Student: The target is ribosomal RNA small subunit methyltransferase G: MSFRWVSSSGCRSGGSSRSTRRKRPSRHARSEQTGVRSESVGPHERLRRGLNRIGIELIPAQYEALELYLTELRRWASQVNLTGLRTEEAIIREGFLRSFAHRAAFEPTPLLKAVDVGSGAGFPGLVLKIGYPEIDMTLLEPRRRRATFLRFVIRQLGLTGIQCIQRRVEELCEDAEHRGRYDVAFARAVGPVQEVARMTKPLLKSGGRLILQAGQEARDTLSSLRPALDALGLRVESREAAAPDQGAPPTHLLILAKVDGT

The starting design is this minibinder: MSDEDRRFNRAIRFLFSLLADVNTMDDAAVEQYLRDAGLSARSRRLMKKLVKIFRDDDIPDDEFQREMERYYREFAEEIDGE

This is the structural model for those sequences.
């Protein structure tokens, strides 16, 4: 059985997010923000600006982890089909910042059990794990070379409470150690919403939710999707998160909540 | 973290940087690249086996994982001896 994945690079998004994270050191960013042109801006400042727009603050160690991850993504992207994102700017904007925007759809409580279905290059699951290390994260990636990359990055970052499983979602749903065990599931760059929902719902706990980054087609057809999702025992709502960049569209999320008893 | 774990992680990082560099090269280019990187004859043989396993779509997934892990360890031991 195969599971098709759709690139997330074409998704249109929107919404709002809140961050209650620790404040950055009190230095004004005036000299950094006003004195640096966009073409000379490094990856750290790009990340900082985009995270600020979506209301998220990270500590220096998290920036260092993301920068190492960026280095490895760029090294591997041309050699292995990890992602369609080929430039530093695209990886930061469409990979990292849109992954962080998923924060608008869940609360990262300690020991939250999460699964990222079809994680690919690690979006959003690995990015969210770096930002919220208390999450118990599973990256599900059936393609061997992508899984090899994910395990390598996990090791190099010294991350704990995260694993990469090289299995198809259908196989995981038949495993009692995984079926019905997850508080949250993510799926990005995946197929039709109804198909992803049907295949992923068996992993969710009662009261669990599936969070999808929605493209324009899914948003335009949301009212027609509701009956099919209701039949699966999933209540859908739309959530918009702030755009990662001034000229970019907002990040649109669909939240599919498992109805009790289903 | 033990000193052995740290050495292994450094060797694995080096291994993966080489793998990423040579993954799309033909065999002659791989050999020359590994020579230019200063690898011993034994390290080059191990690396070439790793490249072959990594590229092989026909190996069952469980065998792929076992073979990759085996060659990681052999490469790490060989690099430590260099």
């Amino acid at each position: 059985m195969s599971f098709r994945w759709v690139s997330s690079s074409g998704c249109r998004s929107g919404g709002s997010s809140r961050s209650t994270r620790r404040k950055r050191p009190s230095r004004h960013a005036r000299s950094e923000q006003t004195g640096v042109r966009s073409e000379s801006v490094g990856p750290h400042e790009r990340l900082r600006r985009g995270l600020n727009r979506i209301g998220i603050e990270l500590i220096p160690a998290q920036y260092e982890a993301l920068e190492l991850y960026l280095t490895e993504l760029r090294r591997w992207a041309s050699q292995v089909n990890l992602t369609g994102l080929r430039t530093e700017e695209a990886i930061i904007r469409e990979g990292f910042l849109r992954s962080f925007a998923h924060r608008a759809a869940f609360e990262p409580t300690p020991l939250l059990k999460a699964v990222d279905v079809g994680s690919g290059a690690g979006f959003p699951g690995l990015v969210l794990k770096i930002g919220y290390p208390e999450i118990d994260m599973t990256l599900l990636e059936p393609r061997r070379r992508r899984a090899t990359f994910l395990r390598f990055v996990i090791r190099q970052l010294g991350l704990t409470g995260i694993q990469c499983i090289q299995r198809r979602v259908e196989e995981l749903c038949e495993d009692a150690e995984h079926r019905g065990r997850y508080d949250v599931a993510f799926a990005r760059a995946v197929g039709p919403v109804q198909e992803v929902a049907r295949m992923t719902k068996p992993l969710l706990k009662s009261g669990g939710r599936l969070i999808l980054q929605a493209g324009q087609e899914a948003r335009d057809t949301l009212s027609s999707l509701r009956p099919a999702l209701d039949a699966l025992g999933l209540r859908v709502e739309s959530r918009e998160a702030a755009a990662p960049d001034q000229g970019a569209p907002p990040t649109h999320l669909l939240i599919l909540a498992k109805v009790d008893g289903t | 973290m033990s000193d052995e774990d740290r050495r292994f992680n450094r060797a694995i990082r080096f291994l993966f940087s080489l793998l990423a560099d040579v993954n799309t090269m033909d065999d002659a280019a791989v050999e020359q690249y590994l020579r230019d990187a200063g690898l011993s004859a034994r390290s080059r043989r191990l690396m070439k086996k790793l490249v072959k396993i990594f590229r092989d779509d026909d190996i069952p997934d469980d065998e792929f994982q076992r073979e990759m892990e085996r060659y990681y360890r052999e490469f790490a031991e060989e690099i430590d001896g260099e």

Tutor: All structures and outcomes here are computed rather than measured, with each mutation judged from its predicted interface.

Student: Does Pro60→Thr in the binder reduce binding to the target?

Tutor: Yes, predicted binding falls sharply. Pro60 sits in a loop and only grazes the target's Arg144, and the variant cannot be placed reliably. Proline restricts the backbone, so it may hold its neighbors Ile59 and Asp61 in position to bond with that arginine.

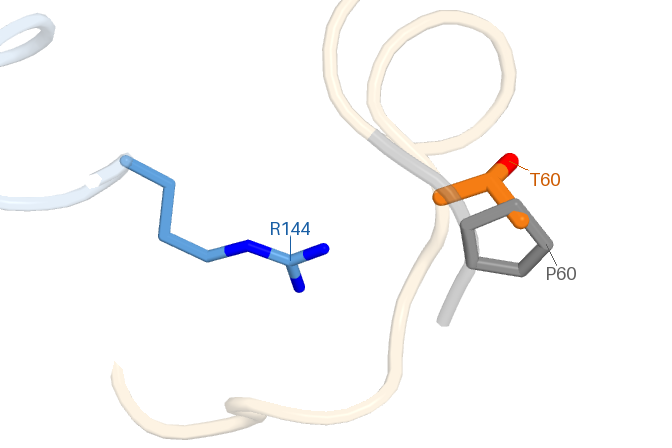
Pro60→Thr near the target's Arg144, overlaid on the earlier pose, with the old side chain gray, the new one orange and target residues blue. Only one of the repeated predictions is pictured each time, with dashes for its possible hydrogen bonds; a bond that most other predictions lack is treated as absent in the text.

Student: Say whether Gln65→Phe hurts or helps binding.

Tutor: It hurts badly in the prediction. Gln65, on helix 4, hydrogen-bonds to the target's Gln166. A phenyl ring cannot make that bond, which may be why no convincing complex emerges.

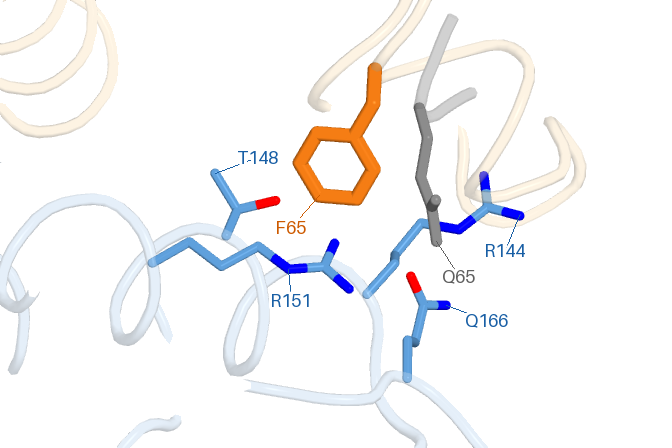
Gln65→Phe overlaid on the earlier pose, with the target's Arg144, Thr148, Arg151 and Gln166.

Student: Does the Asp57→Pro variant lose affinity?

Tutor: Yes, much of its predicted affinity is lost. Asp57, in the loop, forms a salt bridge with the target's Arg145, while the variant's placement is uncertain. Proline removes the charge and constrains the backbone, and either could be responsible.

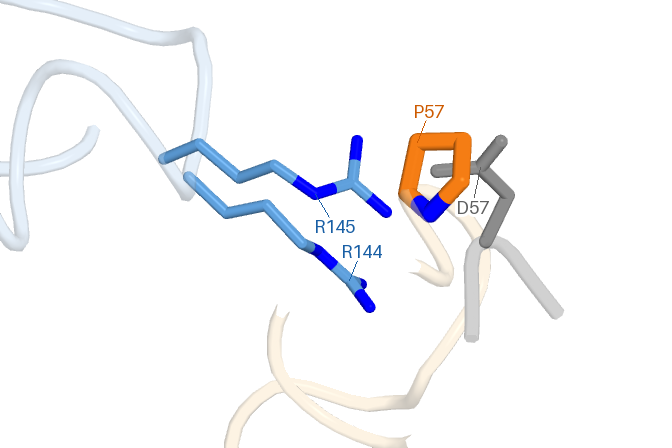
Asp57→Pro overlaid on the earlier pose, with the target's Arg144 and Arg145.

Student: Does Asp56→Lys reduce binding?

Tutor: Yes, it reduces modelled binding, though less drastically. Asp56 hydrogen-bonds through its backbone to the target's Arg144, and the variant has no dependable binding position. Lysine keeps the backbone atoms, so the likelier problem is its positive charge near the target's Arg144 and Arg145.

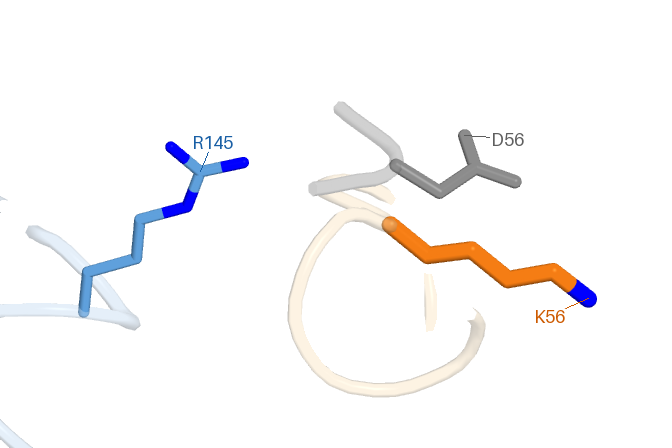
Asp56→Lys with the target's Arg145.

Student: Does Asn9→Tyr hurt or help?

Tutor: It is predicted to hurt a great deal. Asn9, on helix 1, makes a backbone hydrogen bond to the target's Gln156. With tyrosine, no clear docking arrangement appears. The ring may be too bulky for so close an approach, and the starting design remains the incumbent.

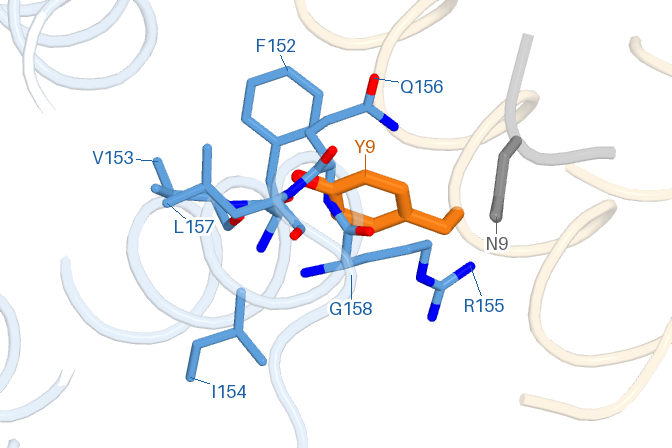
Asn9→Tyr overlaid on the earlier pose, with the target's stretch from Phe152 to Gly158.

Student: Does the variant with Leu50→Val and Tyr71→Leu lose affinity?

Tutor: No, it gains predicted affinity and becomes the incumbent. Neither position, on helices 3 and 4 respectively, touches the target consistently before or after. Elsewhere, the binder's Gln65 now rests against the target's Arg151, and its Glu69 forms a salt bridge with the target's Arg155. The binder's Thr24 loses its hydrogen bond to the target's Gln79, and Asp61 its salt bridge to the target's Arg144.

Smaller side chains may let the helices settle differently, but the credit cannot be divided between the two mutations.

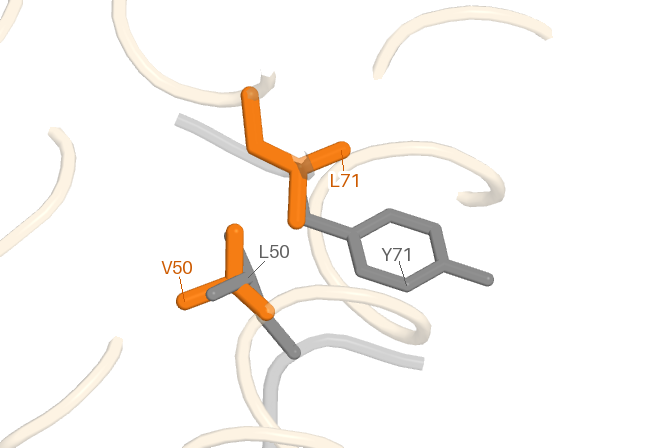
Leu50→Val and Tyr71→Leu, with no target residue close enough to be drawn.

Student: Does adding Phe54→Trp reduce binding?

Tutor: No, it increases predicted binding, and this becomes the incumbent. Phe54, on helix 3, lies against the target's Trp76, Arg145 and Thr148. Tryptophan keeps these, reaches the target's Val80 and adds a backbone hydrogen bond to Arg145. The larger ring probably fills the site better.

Other contacts rearrange too. The binder's Asp61 switches its salt bridge from the target's Arg151 back to Arg144, and the binder's Ala20 gains a backbone bond to the target's Gln79, while Arg55 loses its own to the target's Arg145.

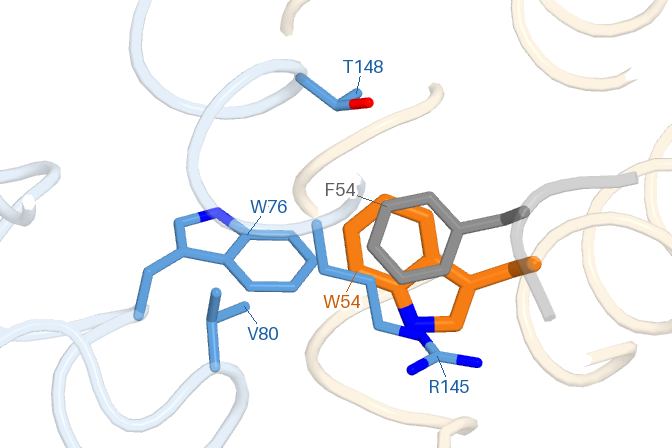
Phe54→Trp with the target's Trp76, Val80, Arg145 and Thr148.

Student: Say whether Phe16→Asn hurts or helps.

Tutor: It hurts modelled binding severely. Phe16, on helix 1, spans the target's Trp76, Thr148 and Phe152. Asparagine still meets both aromatic residues but misses Thr148, and the binder's Leu19 and Ala20 lose touch with Trp76. A small polar amide seems a poor cover for this largely nonpolar patch.

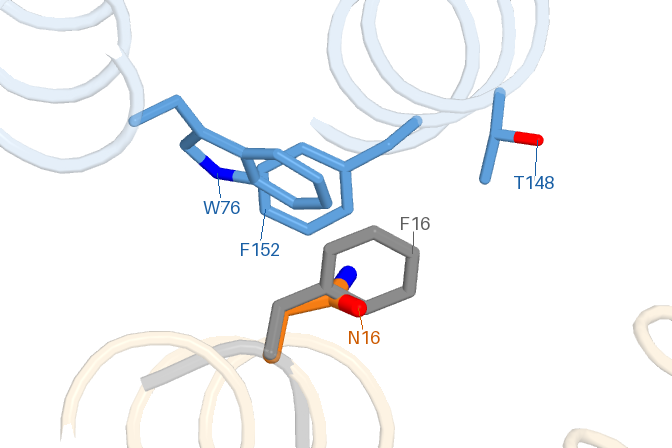
Phe16→Asn with the target's Trp76, Thr148 and Phe152.

Student: Does the variant with Ile12→Leu and Ser17→Ala lose affinity?

Tutor: No, predicted affinity is roughly preserved, and the incumbent stays. Both positions are on helix 1. Leucine leans on the target's Phe152 as isoleucine does, and alanine, like serine, just brushes the target's Arg75. The binder's Gln65 gains a hydrogen bond to the backbone of the target's Arg144, but the binder's Arg73 comes near the like-charged target Arg155. The mutations could each be neutral, or they could cancel.

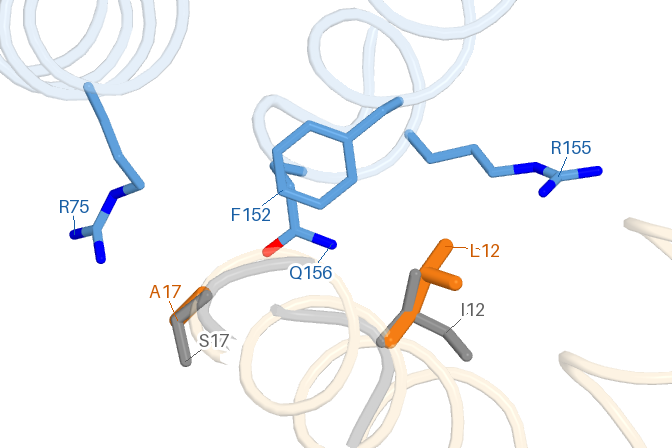
Ile12→Leu and Ser17→Ala with the target's Arg75, Phe152, Arg155 and Gln156.

Student: Does Asn9→Gln reduce binding?

Tutor: Yes, the predicted drop is large. In the incumbent, Asn9 hydrogen-bonds to the backbone of the target's Arg155. Glutamine trades that bond for packing on Arg155 and an extra bond to the target's Gln156, while the binder's Phe8 loses contact with Arg155. Since tyrosine also fares badly, this position appears to need asparagine's short reach.

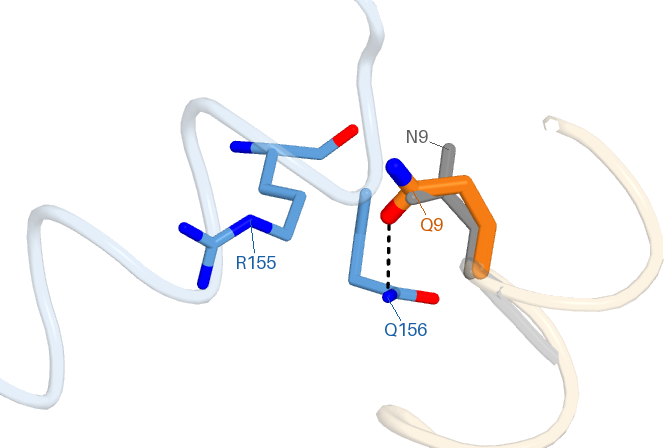
Asn9→Gln with the target's Arg155 and Gln156, the old binder overlaid on the new pose.

Student: Do Phe64→Arg and Tyr72→Phe together hurt or help?

Tutor: They hurt greatly in the prediction. On helix 4, Phe64 lies against the target's Arg144, and Tyr72 only skims the target's Thr148 and Arg155. The variant has no trustworthy pose. An aromatic ring can pair favorably with arginine, whereas another positive charge could repel it. That makes Phe64→Arg the suspect, though this round does not isolate it.

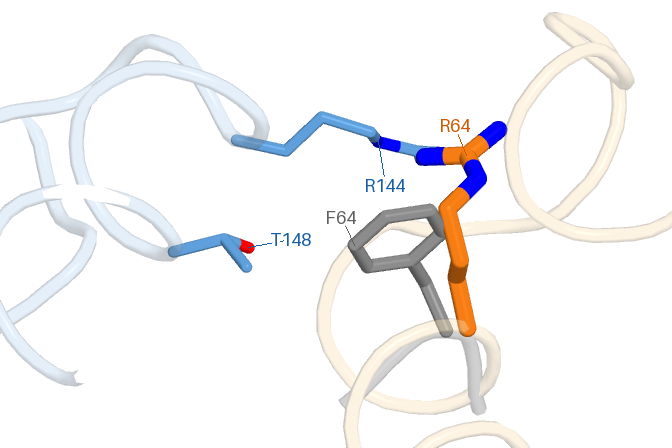
Phe64→Arg overlaid on the earlier pose, with the target's Arg144 and Thr148.

Student: Does the Glu69→Ala variant lose affinity?

Tutor: Yes, computed affinity drops steeply. Glu69, on helix 4, forms a salt bridge with the target's Arg155, whereas alanine makes no lasting contact. The binder shifts position, and its Trp54 loses the target's Val80. The charge pair may therefore help align the whole interface.

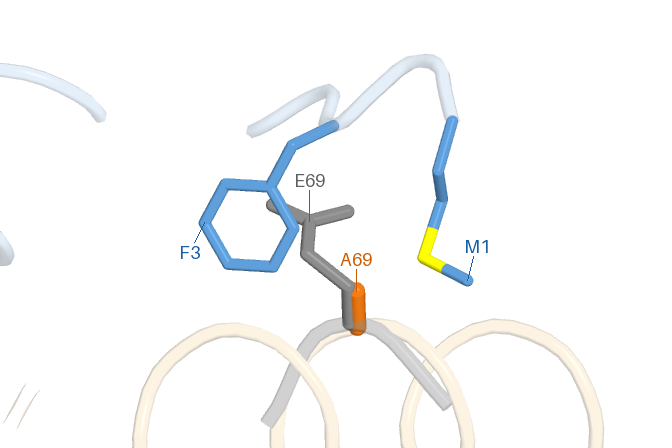
Glu69→Ala with the target's Met1 and Phe3, the old binder overlaid on the new pose.

Student: Does Ile12→Leu alone reduce binding?

Tutor: No, it increases predicted binding and gives a new incumbent. Both side chains sit against the target's Phe152, so the contacts don't explain the gain. Leucine may fit more snugly or suit the helix better. The earlier tie now suggests that Ser17→Ala offsets this benefit.

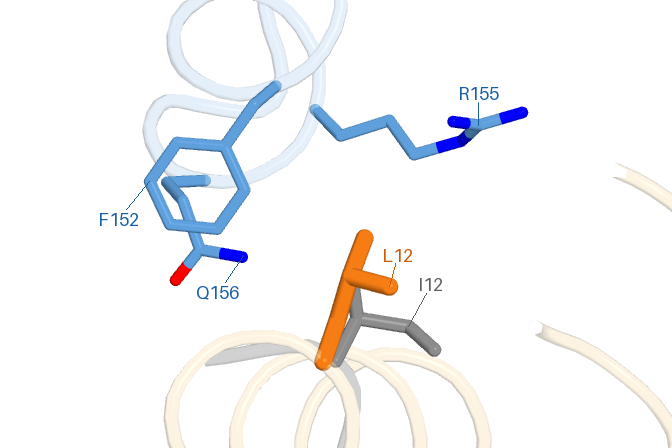
Ile12→Leu with the target's Phe152, Arg155 and Gln156.

Student: Say whether Ala20→Leu hurts or helps.

Tutor: It helps, by the prediction, and joins the incumbent. Ala20, on helix 1, by now only grazes the target's Ser78 and Gln79. Leucine nestles against the target's Arg75, Trp76 and Gln79, with a backbone hydrogen bond to Gln79. It probably covers nonpolar surface that a methyl group leaves exposed.

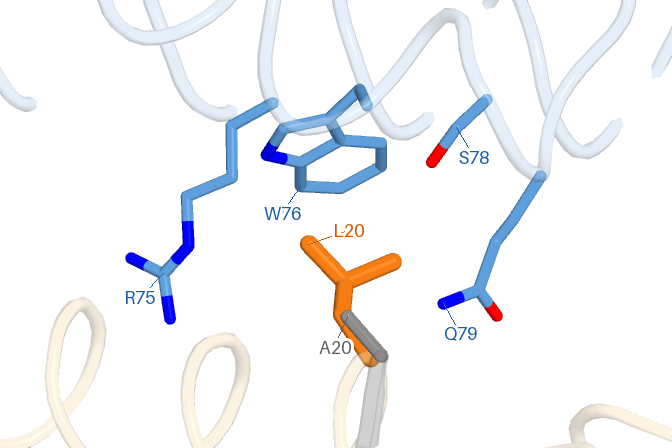
Ala20→Leu with the target's Arg75, Trp76, Ser78 and Gln79.

Student: Does the Leu12→Tyr variant lose affinity?

Tutor: Yes, the expected loss is large. Tyrosine keeps leucine's contact with the target's Phe152 and also reaches the target's Arg155, while the binder's Arg13 ends up near the similarly positive target Arg75. Isoleucine is tolerated and leucine preferred, so the site seems to suit a medium aliphatic side chain better than a bulky ring with a hydroxyl.

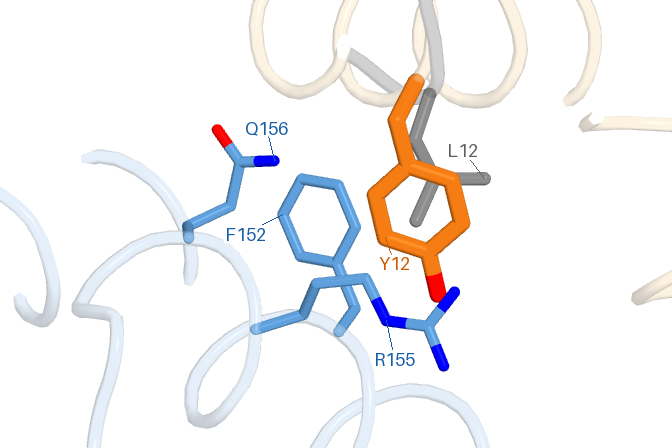
Leu12→Tyr with the target's Phe152, Arg155 and Gln156.

Student: Does Trp54→Phe reduce binding?

Tutor: Yes, it reduces predicted binding. Phenylalanine keeps the target's Arg145 and Thr148 but gives up Trp76, Val80 and the backbone bond to Arg145. The binder's Asp57 and Asp61 lose their salt bridges to the target's Arg145 and Arg144, and Asp61 its bond to the target's Gln166. New contacts with the target's Arg151 and Arg155 apparently do not compensate. Swaps in both directions thus favor tryptophan.

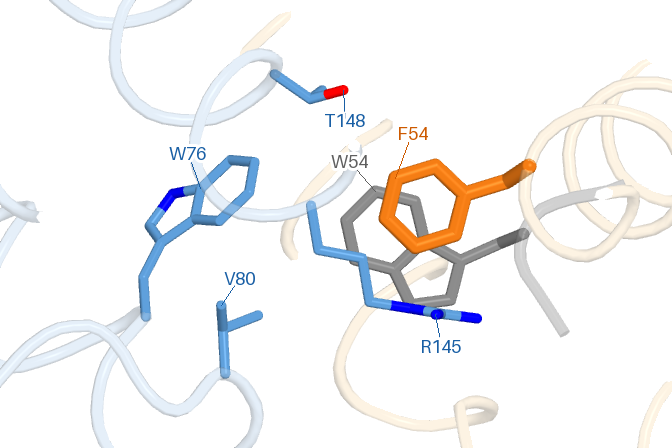
Trp54→Phe with the target's Trp76, Val80, Arg145 and Thr148.

Student: Which design is best overall?

Tutor: The one carrying Ile12→Leu, Ala20→Leu, Leu50→Val, Phe54→Trp and Tyr71→Leu. It is predicted to bind far better than the start, with a confidently modelled interface.

Its sequence is: MSDEDRRFNRALRFLFSLLLDVNTMDDAAVEQYLRDAGLSARSRRLMKKVVKIWRDDDIPDDEFQREMERLYREFAEEIDGE

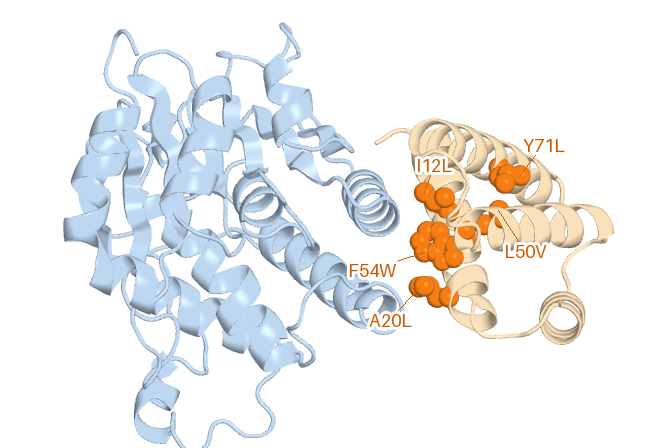
The whole final complex, with the target pale blue, the binder pale orange and side chains that differ from the start as orange spheres.

Student: What does this target want from a binder?

Tutor: The predictions favor well-fitted nonpolar side chains over the target's Trp76, Val80, Thr148 and Phe152. On the binder, that means a large aromatic at 54, phenylalanine at 16, and leucines at 12 and 20.

Around that patch, they favor acidic partners for the target's arginines: the binder's Asp57 for Arg145, Asp61 for Arg144 and Glu69 for Arg155. They also favor keeping the binder's short Asn9, polar Gln65 and loop Pro60. Phe64 and Ser17, which in the final design hydrogen-bonds to the target's Arg75, are worth keeping on less direct evidence. Val50 and Leu71 are supported only as a pair.

The predictions argue against positive charge near the target's Arg144 and Arg145, proline at binder position 57, a small polar residue at 16, lengthening 9, and aromatic rings at 12 or 65.